A binder at this site has to cover exposed leucine, valine and phenylalanine side chains while accommodating the charges around them: a cluster of arginines and lysines, and a few acidic groups. The target is large ribosomal subunit protein eL14 from Methanococcus maripaludis, and the binder is an antibody Fv. All structures and binding effects here are computed, not measured.

Target sequence: MAAIEVGRVCIKTLGREAGNTCVIVEVLDKNFVVIDGSVKRRRCNLKHVEPTDKKVDLEKAASTEEVKLALDAAGLL

Starting design: VH: QVQLVQSGAEVKKPGASVKVSCKASGYTFTTYYIHWVRQAPGQGLEWMGRINANSGATKYAPRLQDRVTMTRDTSTSTVYMELSSLRSEDTAVYYCARSTVYLTTLDYWGQGTTVTVSS VL: DVVMTQSPLSLPVTLGQPASISCKSSQSLQDDEGENRLNWFQQRPGQSPRRLIYEAPYRSSGVPDRFSGSGSGTDFTLKISRVEAEDVGVYYCMQHMYDPQTFGQGTRLEIK

Binder residues are marked heavy or light and numbered sequentially along each chain. Unmarked residues belong to the target.

Round 1 tries light Glu35Asp + light Arg37Tyr in CDR-L1. The glutamate touches Phe32 and hydrogen-bonds to Asn45, while the arginine lies against the like-charged Arg43. Is this variant worth synthesizing for tighter binding?

Prediction: Probably not; modelled binding looks unchanged, so the starting design remains the running best. The tyrosine hydrogen-bonds to Arg43, and the aspartate keeps the Asn45 bond but leaves Phe32. Light Asp31 loses its salt bridge to Arg43, so gains and losses may cancel.

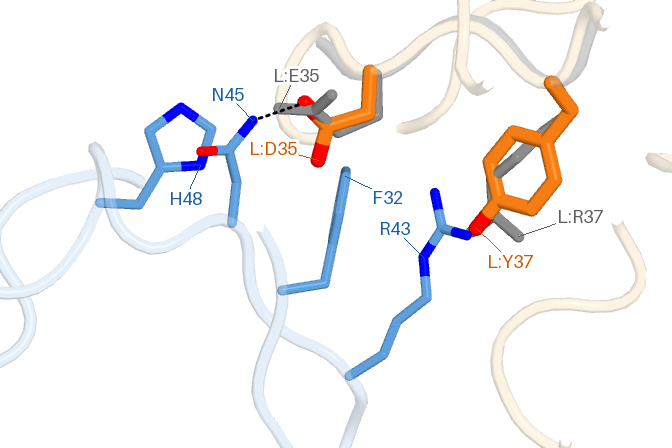
Light Glu35Asp + light Arg37Tyr near Phe32, Arg43 and Asn45, with old side chains gray, new ones orange and target residues blue. Only one of the repeated predictions is pictured each time, with dashes for its possible hydrogen bonds; the text goes by what most predictions agree on, which may be fewer bonds.

Round 2 combines light Glu33Asp + light Arg37Tyr. The glutamate forms salt bridges with Lys12 and Arg42, and the arginine touches Arg43. Is this change neutral for binding?

Prediction: Yes, it is expected to be neutral. The aspartate keeps the salt bridges and the tyrosine hydrogen-bonds to Arg43. Heavy Tyr102 and heavy Leu103 lose contact with Arg43, perhaps offsetting any relief from charge repulsion.

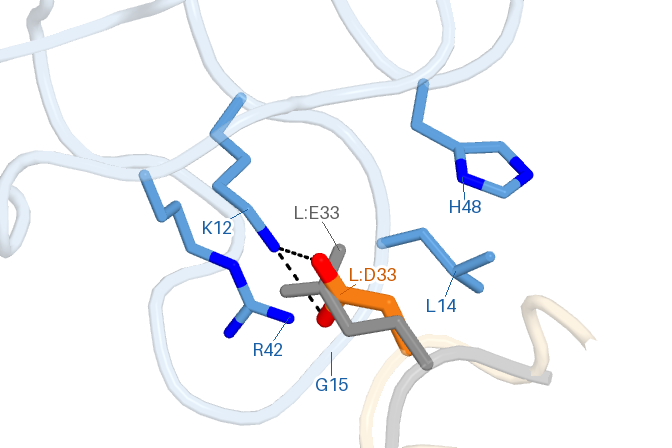
Light Glu33Asp beside Lys12, Arg42 and His48.

Round 3 makes heavy Thr105Ser + light Glu35Asp. The CDR-H3 threonine has no consistent target partner, while the glutamate meets Phe32 and Asn45. What is the impact on binding strength?

Prediction: Computed strength is unaffected. The serine also stays clear of the target, and the aspartate retains the Phe32 contact and Asn45 hydrogen bond. The shorter acid seems able to do the same job.

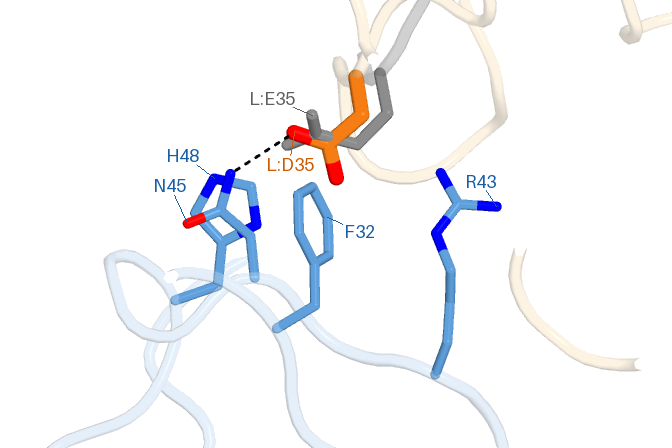
Light Glu35Asp beside Phe32, Arg43 and Asn45.

Round 4 tests heavy Thr100Val + light Tyr58Leu. The CDR-H3 threonine rests on Leu28; the CDR-L2 tyrosine lies against Asn31 and Phe32 and hydrogen-bonds to Asn45. Does the pair raise, lower or preserve binding?

Prediction: It lowers predicted binding. Valine still touches Leu28, and leucine meets Asn31 and Phe32 without bonding to Asn45. Heavy Tyr102 trades Arg43 for Arg41, and heavy Leu103 leaves Leu28. Losing the aromatic ring may matter, but neither substitution is isolated.

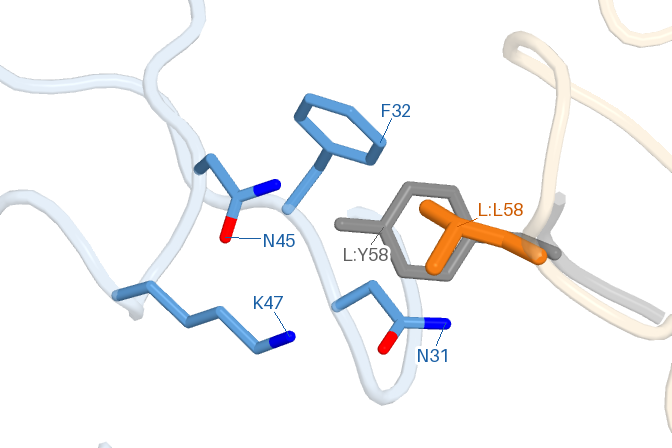
Light Tyr58Leu beside Asn31, Phe32 and Asn45.

Round 5 introduces light Tyr54Lys. This framework tyrosine hydrogen-bonds to Asp29 and Asn31 and sits against Asp29 and Phe32. Is the variant worth making for higher affinity?

Prediction: No, it is predicted to bind worse. Its placement on the target is too uncertain to assign new contacts. Lysine could in principle pair with Asp29, but probably cannot replace a rigid ring that supplies both packing and a well-placed hydroxyl.

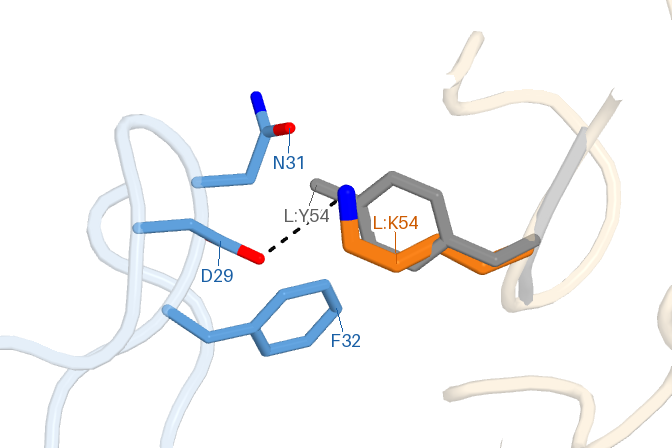
Light Tyr54Lys with Asp29, Asn31 and Phe32.

Round 6 makes heavy Tyr102Met in CDR-H3, where the tyrosine spans Leu28, Val34 and Arg43. Is this a neutral substitution?

Prediction: No, it is detrimental in the model. Methionine touches Val34 and Arg41 but gives up Leu28 and Arg43, and a new hydrogen bond from light Tyr58 to Lys47 does not compensate. A broad ring likely covers this patch better than a narrow, flexible chain.

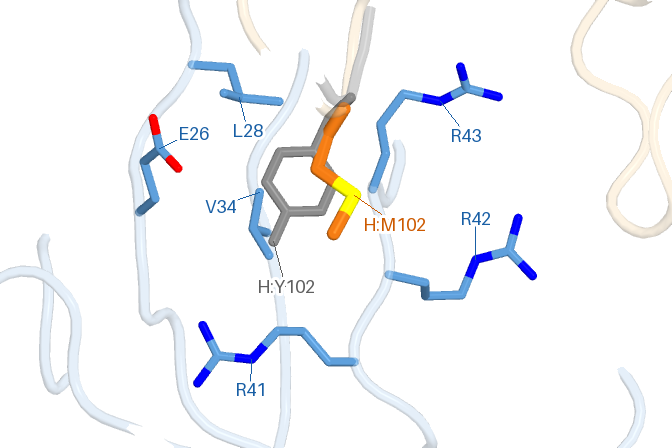
Heavy Tyr102Met among Leu28, Val34, Arg41 and Arg43.

Round 7 tries light Tyr58Asn, replacing the ring that contacts Asn31 and Phe32 and bonds to Asn45. What happens to binding strength?

Prediction: Expected strength decreases. Asparagine only grazes Asn31 and Phe32, and heavy Tyr102 loses Arg43, although light Arg59 gains a backbone hydrogen bond with Lys30. The small amide probably leaves too much of Phe32 uncovered.

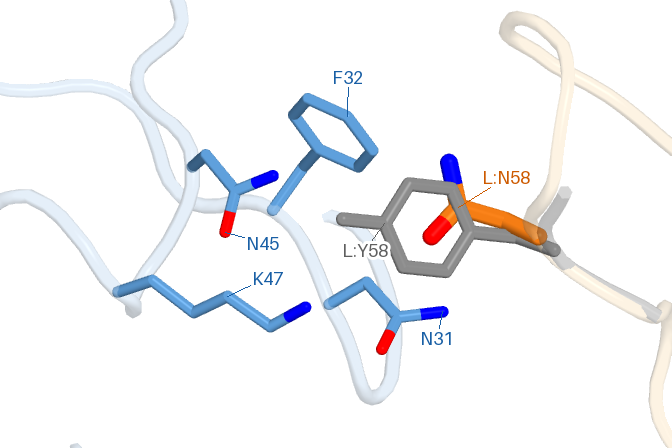
Light Tyr58Asn beside Asn31, Phe32 and Asn45.

Round 8 combines light Glu33Gln + light Tyr58Gln. The glutamate pairs with Lys12 and Arg42, and the tyrosine meets Asn31, Phe32 and Asn45. Is binding raised, lowered or preserved?

Prediction: Computed binding is lowered sharply, and no reliable bound arrangement emerges. Removing a charge and a ring together may weaken separate anchors, though their shares of the loss cannot be told apart.

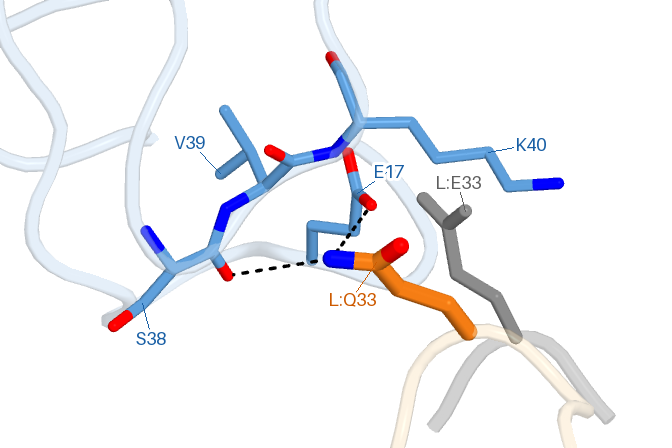
Light Glu33Gln, with the old binder laid onto the new pose, near Glu17, Ser38, Val39 and Lys40.

Round 9 tests heavy Thr100Gln + light Glu35Asp. The threonine touches Leu28, and the glutamate contacts Phe32 and Asn45. Does this variant merit synthesis if tighter binding is the goal?

Prediction: Yes, it is predicted to bind better and becomes the running best. Glutamine lies against Leu28 and hydrogen-bonds to its backbone, while aspartate keeps the Asn45 bond. Heavy Leu103 leaves Leu28. Because light Glu35Asp appears in earlier neutral pairs, the backbone bond is a plausible explanation, but the glutamine is not tested alone.

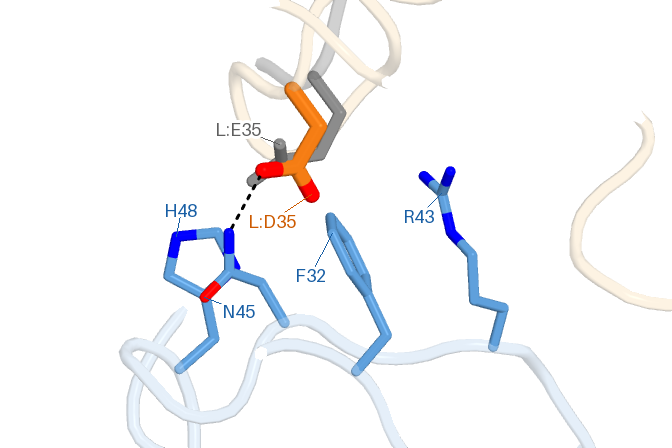
Light Glu35Asp with Phe32, Asn45 and His48.

Round 10 makes heavy Asn54Asp at a CDR-H2 position with no lasting target contact. Is the change neutral as far as binding goes?

Prediction: No, it is computed to be beneficial and joins the running best. The aspartate has no regular partner either, though light Asp35 now touches Phe32. The contacts do not clearly explain the gain; longer-range attraction to the target's basic residues is one possibility.

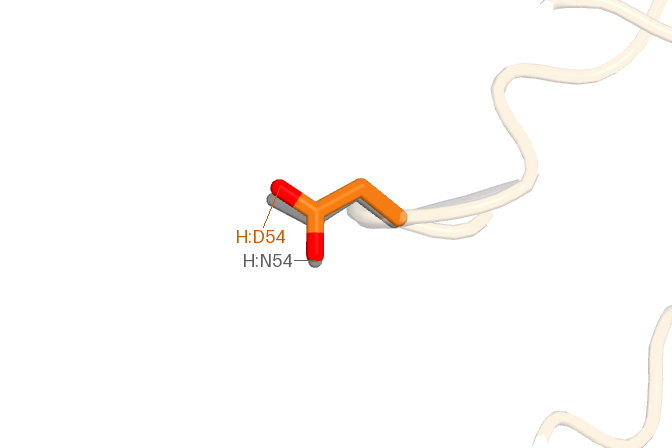
Heavy Asn54Asp, with no target residue close enough to draw.

Round 11 tries heavy Gln100Ser + light Arg37Ala. The glutamine bonds to the Leu28 backbone, and the arginine sits near Arg42 and against Arg43. How does binding strength respond?

Prediction: Modelled strength is about the same, and neither substitution is kept. Serine scarcely reaches Leu28, and alanine has no stable contact. Heavy Tyr102 loses much of its packing but gains a backbone hydrogen bond with Arg43, and light Asp31 pairs with Arg42. Better electrostatics may balance the lost contacts.

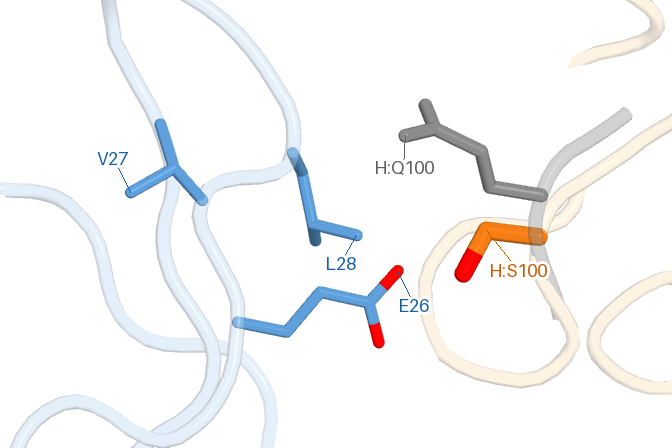
Heavy Gln100Ser beside Glu26, Val27 and Leu28.

Round 12 makes heavy Gln100Glu + light Arg37Tyr, again replacing partners of Leu28 and Arg43. Does this raise, lower or preserve binding?

Prediction: It lowers expected binding. Glutamate still touches Leu28 but loses the backbone bond and brings a negative charge close to Glu26. Tyrosine hydrogen-bonds to Arg43, while light Asp31 switches from Arg43 to Arg42. Since this tyrosine is tolerated in earlier pairs, the glutamate is the likelier cause.

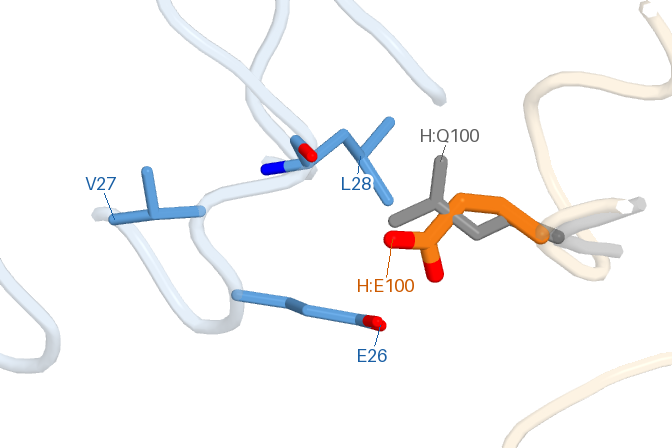
Heavy Gln100Glu beside Glu26, Val27 and Leu28.

Round 13 combines light Glu33Asp + light Tyr58Phe. The glutamate bridges Lys12 and Arg42; the tyrosine covers Asn31 and Phe32 and now hydrogen-bonds to Asn45 and Lys47. Is this one worth synthesizing for a gain in affinity?

Prediction: Probably not; predicted binding holds level. Aspartate keeps the salt bridges and bonds to the Arg16 backbone, while light Asp32 loses its bridge to Arg42. Phenylalanine retains the ring contacts without the hydrogen bonds, suggesting that the ring matters more than the hydroxyl.

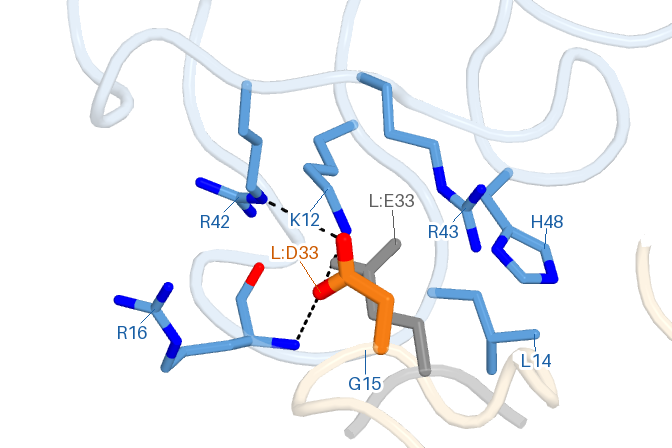
Light Glu33Asp beside Lys12, Arg16 and Arg42.

Round 14 tests heavy Thr31Asp + light Gln30Glu, in CDR-H1 and CDR-L1. Neither original residue consistently touches the target. Is the pair neutral?

Prediction: Yes, it is neutral in the model and is not carried forward. Neither acid finds a partner, and packing loosens between light Asp35 and Asn45 and between light Arg37 and Arg43. Extra negative charge apparently does not help everywhere.

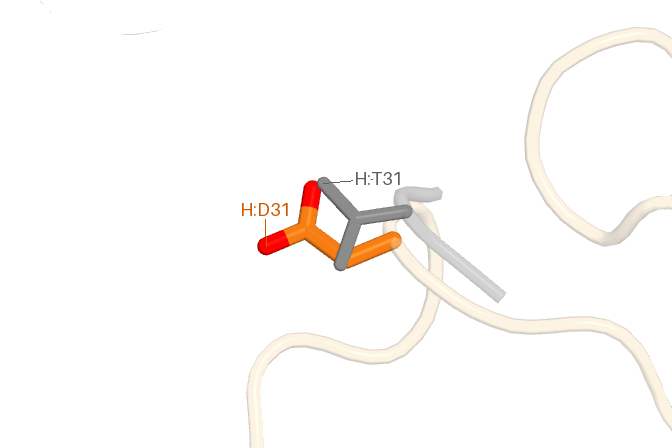
Heavy Thr31Asp, with no target residue near enough to show.

Round 15 introduces heavy Tyr102Trp. In the running best, this tyrosine contacts Leu28, Val34, Arg41, Arg42 and Arg43. What is the effect on binding strength?

Prediction: Computed strength increases slightly, making this the running best. Tryptophan touches the same residues. Its larger ring may cover the hydrophobic patch and the arginines' nonpolar stems a little more fully.

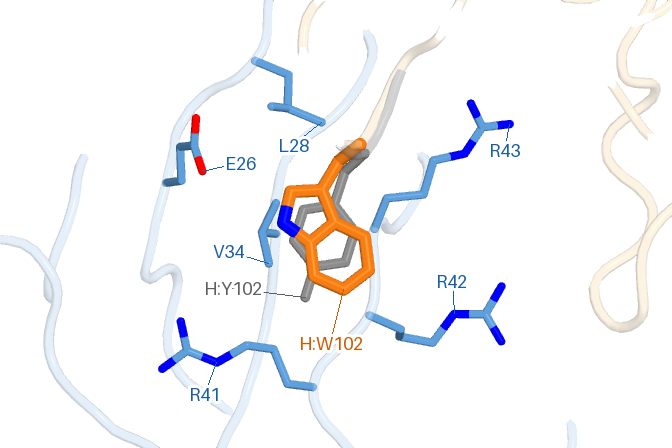
Heavy Tyr102Trp among Leu28, Val34, Arg41, Arg42 and Arg43.

Round 16 makes light Met97Tyr in CDR-L3, where methionine has no persistent target contact. Is binding raised, lowered or preserved?

Prediction: Modelled binding is preserved, and the running best stands. Heavy Leu103 regains Leu28, but the tyrosine does not engage the target, which probably explains the lack of effect.

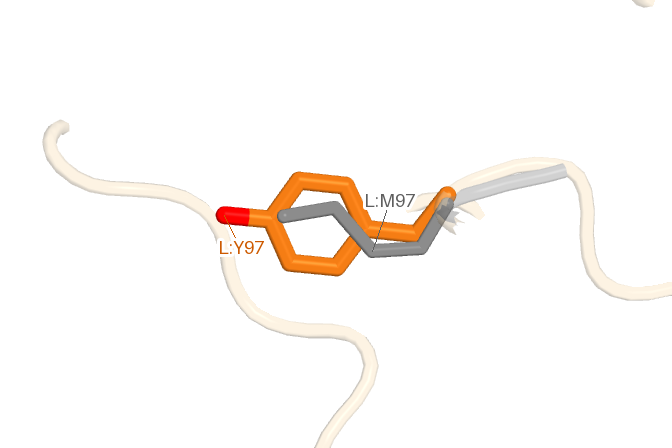
Light Met97Tyr, with no target residue within drawing range.

Round 17 tries light Tyr54Thr, replacing the framework residue that bonds to Asp29 and Asn31 and leans on Phe32. Is it worth making for tighter binding?

Prediction: No, it is expected to bind worse. Threonine maintains none of those contacts, and heavy Leu103 shifts from Phe32 to Leu28. The side chain still has a hydroxyl, but seems too short to deliver it.

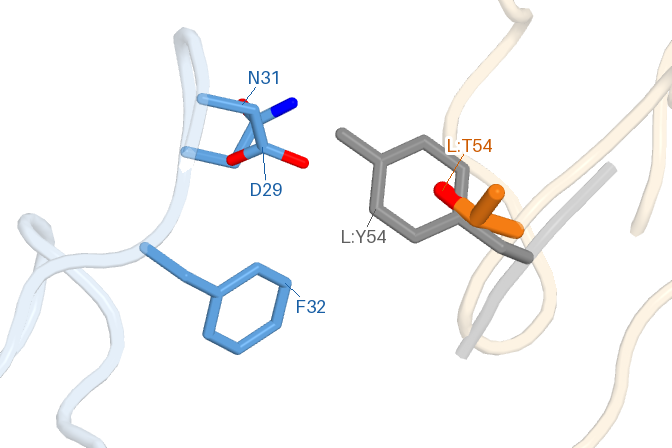
Light Tyr54Thr with Asp29, Asn31 and Phe32.

Round 18 makes heavy Trp102Gly, where tryptophan spans Leu28, Val34 and Arg41 through Arg43. Is this substitution neutral?

Prediction: No, it is predicted to be strongly detrimental. Glycine only brushes Leu28 and Arg43, and light Glu33 loses its packing against Arg42. Removing the side chain likely uncovers the patch and may also loosen CDR-H3.

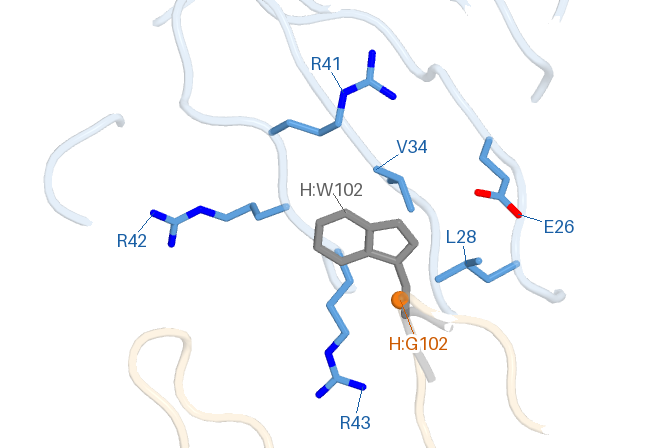
Heavy Trp102Gly with Leu28, Val34 and Arg41 through Arg43.

Round 19 combines heavy Trp102Tyr + light Glu33Asp. The tryptophan covers Leu28, Val34 and the neighboring arginines, and the glutamate pairs with Lys12 and Arg42. What is the impact on binding strength?

Prediction: Expected strength decreases. Both new residues keep those partners, although aspartate no longer lies against Arg42, and light Asp32 moves its salt bridge from Arg42 to Arg16. The result fits a modest advantage for tryptophan, with the shorter acid possibly contributing.

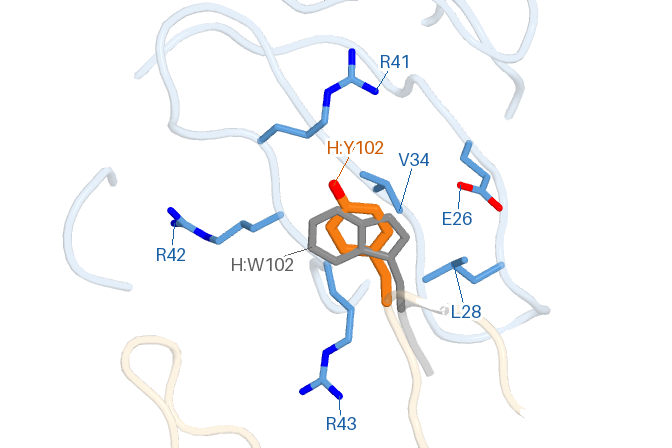
Heavy Trp102Tyr among Leu28, Val34 and Arg41 through Arg43.

The overall best is the round 15 design, carrying heavy Asn54Asp + heavy Thr100Gln + heavy Tyr102Trp + light Glu35Asp. It is predicted to bind far better than the start, and its interface is modelled with confidence.

Final design: VH: QVQLVQSGAEVKKPGASVKVSCKASGYTFTTYYIHWVRQAPGQGLEWMGRINADSGATKYAPRLQDRVTMTRDTSTSTVYMELSSLRSEDTAVYYCARSQVWLTTLDYWGQGTTVTVSS VL: DVVMTQSPLSLPVTLGQPASISCKSSQSLQDDEGDNRLNWFQQRPGQSPRRLIYEAPYRSSGVPDRFSGSGSGTDFTLKISRVEAEDVGVYYCMQHMYDPQTFGQGTRLEIK

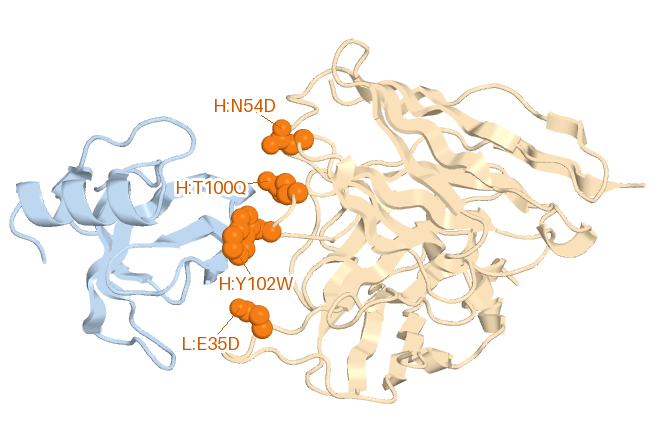
The final complex, with the target pale blue, the binder pale orange and side chains that differ from the start as orange spheres.

The predictions favor aromatic cover for this target's hydrophobic residues. Heavy position 102 needs a large ring over Leu28, Val34 and the arginines, with tryptophan slightly ahead of tyrosine. Around Phe32, which heavy Leu103 and light Glu55 also touch, they favor tyrosine at light 54, bonding to Asp29 and Asn31, and a ring at light 58, where phenylalanine appears tolerated.

For the polar surroundings, the favored design places glutamine at heavy 100 to reach the Leu28 backbone, acids at light 32 and light 33 facing the Lys12 and Arg42 patch, and a hydrogen-bonding acid at light 35 beside Asn45. Aspartate at heavy 54 is favored without direct contact, while no pair that replaces light Arg37 brings a gain, despite its positive neighbors. The predictions argue against exchanging the interface rings for small or flexible side chains and, more tentatively, against neutralizing light Glu33 or putting an acid at heavy 100 next to Glu26.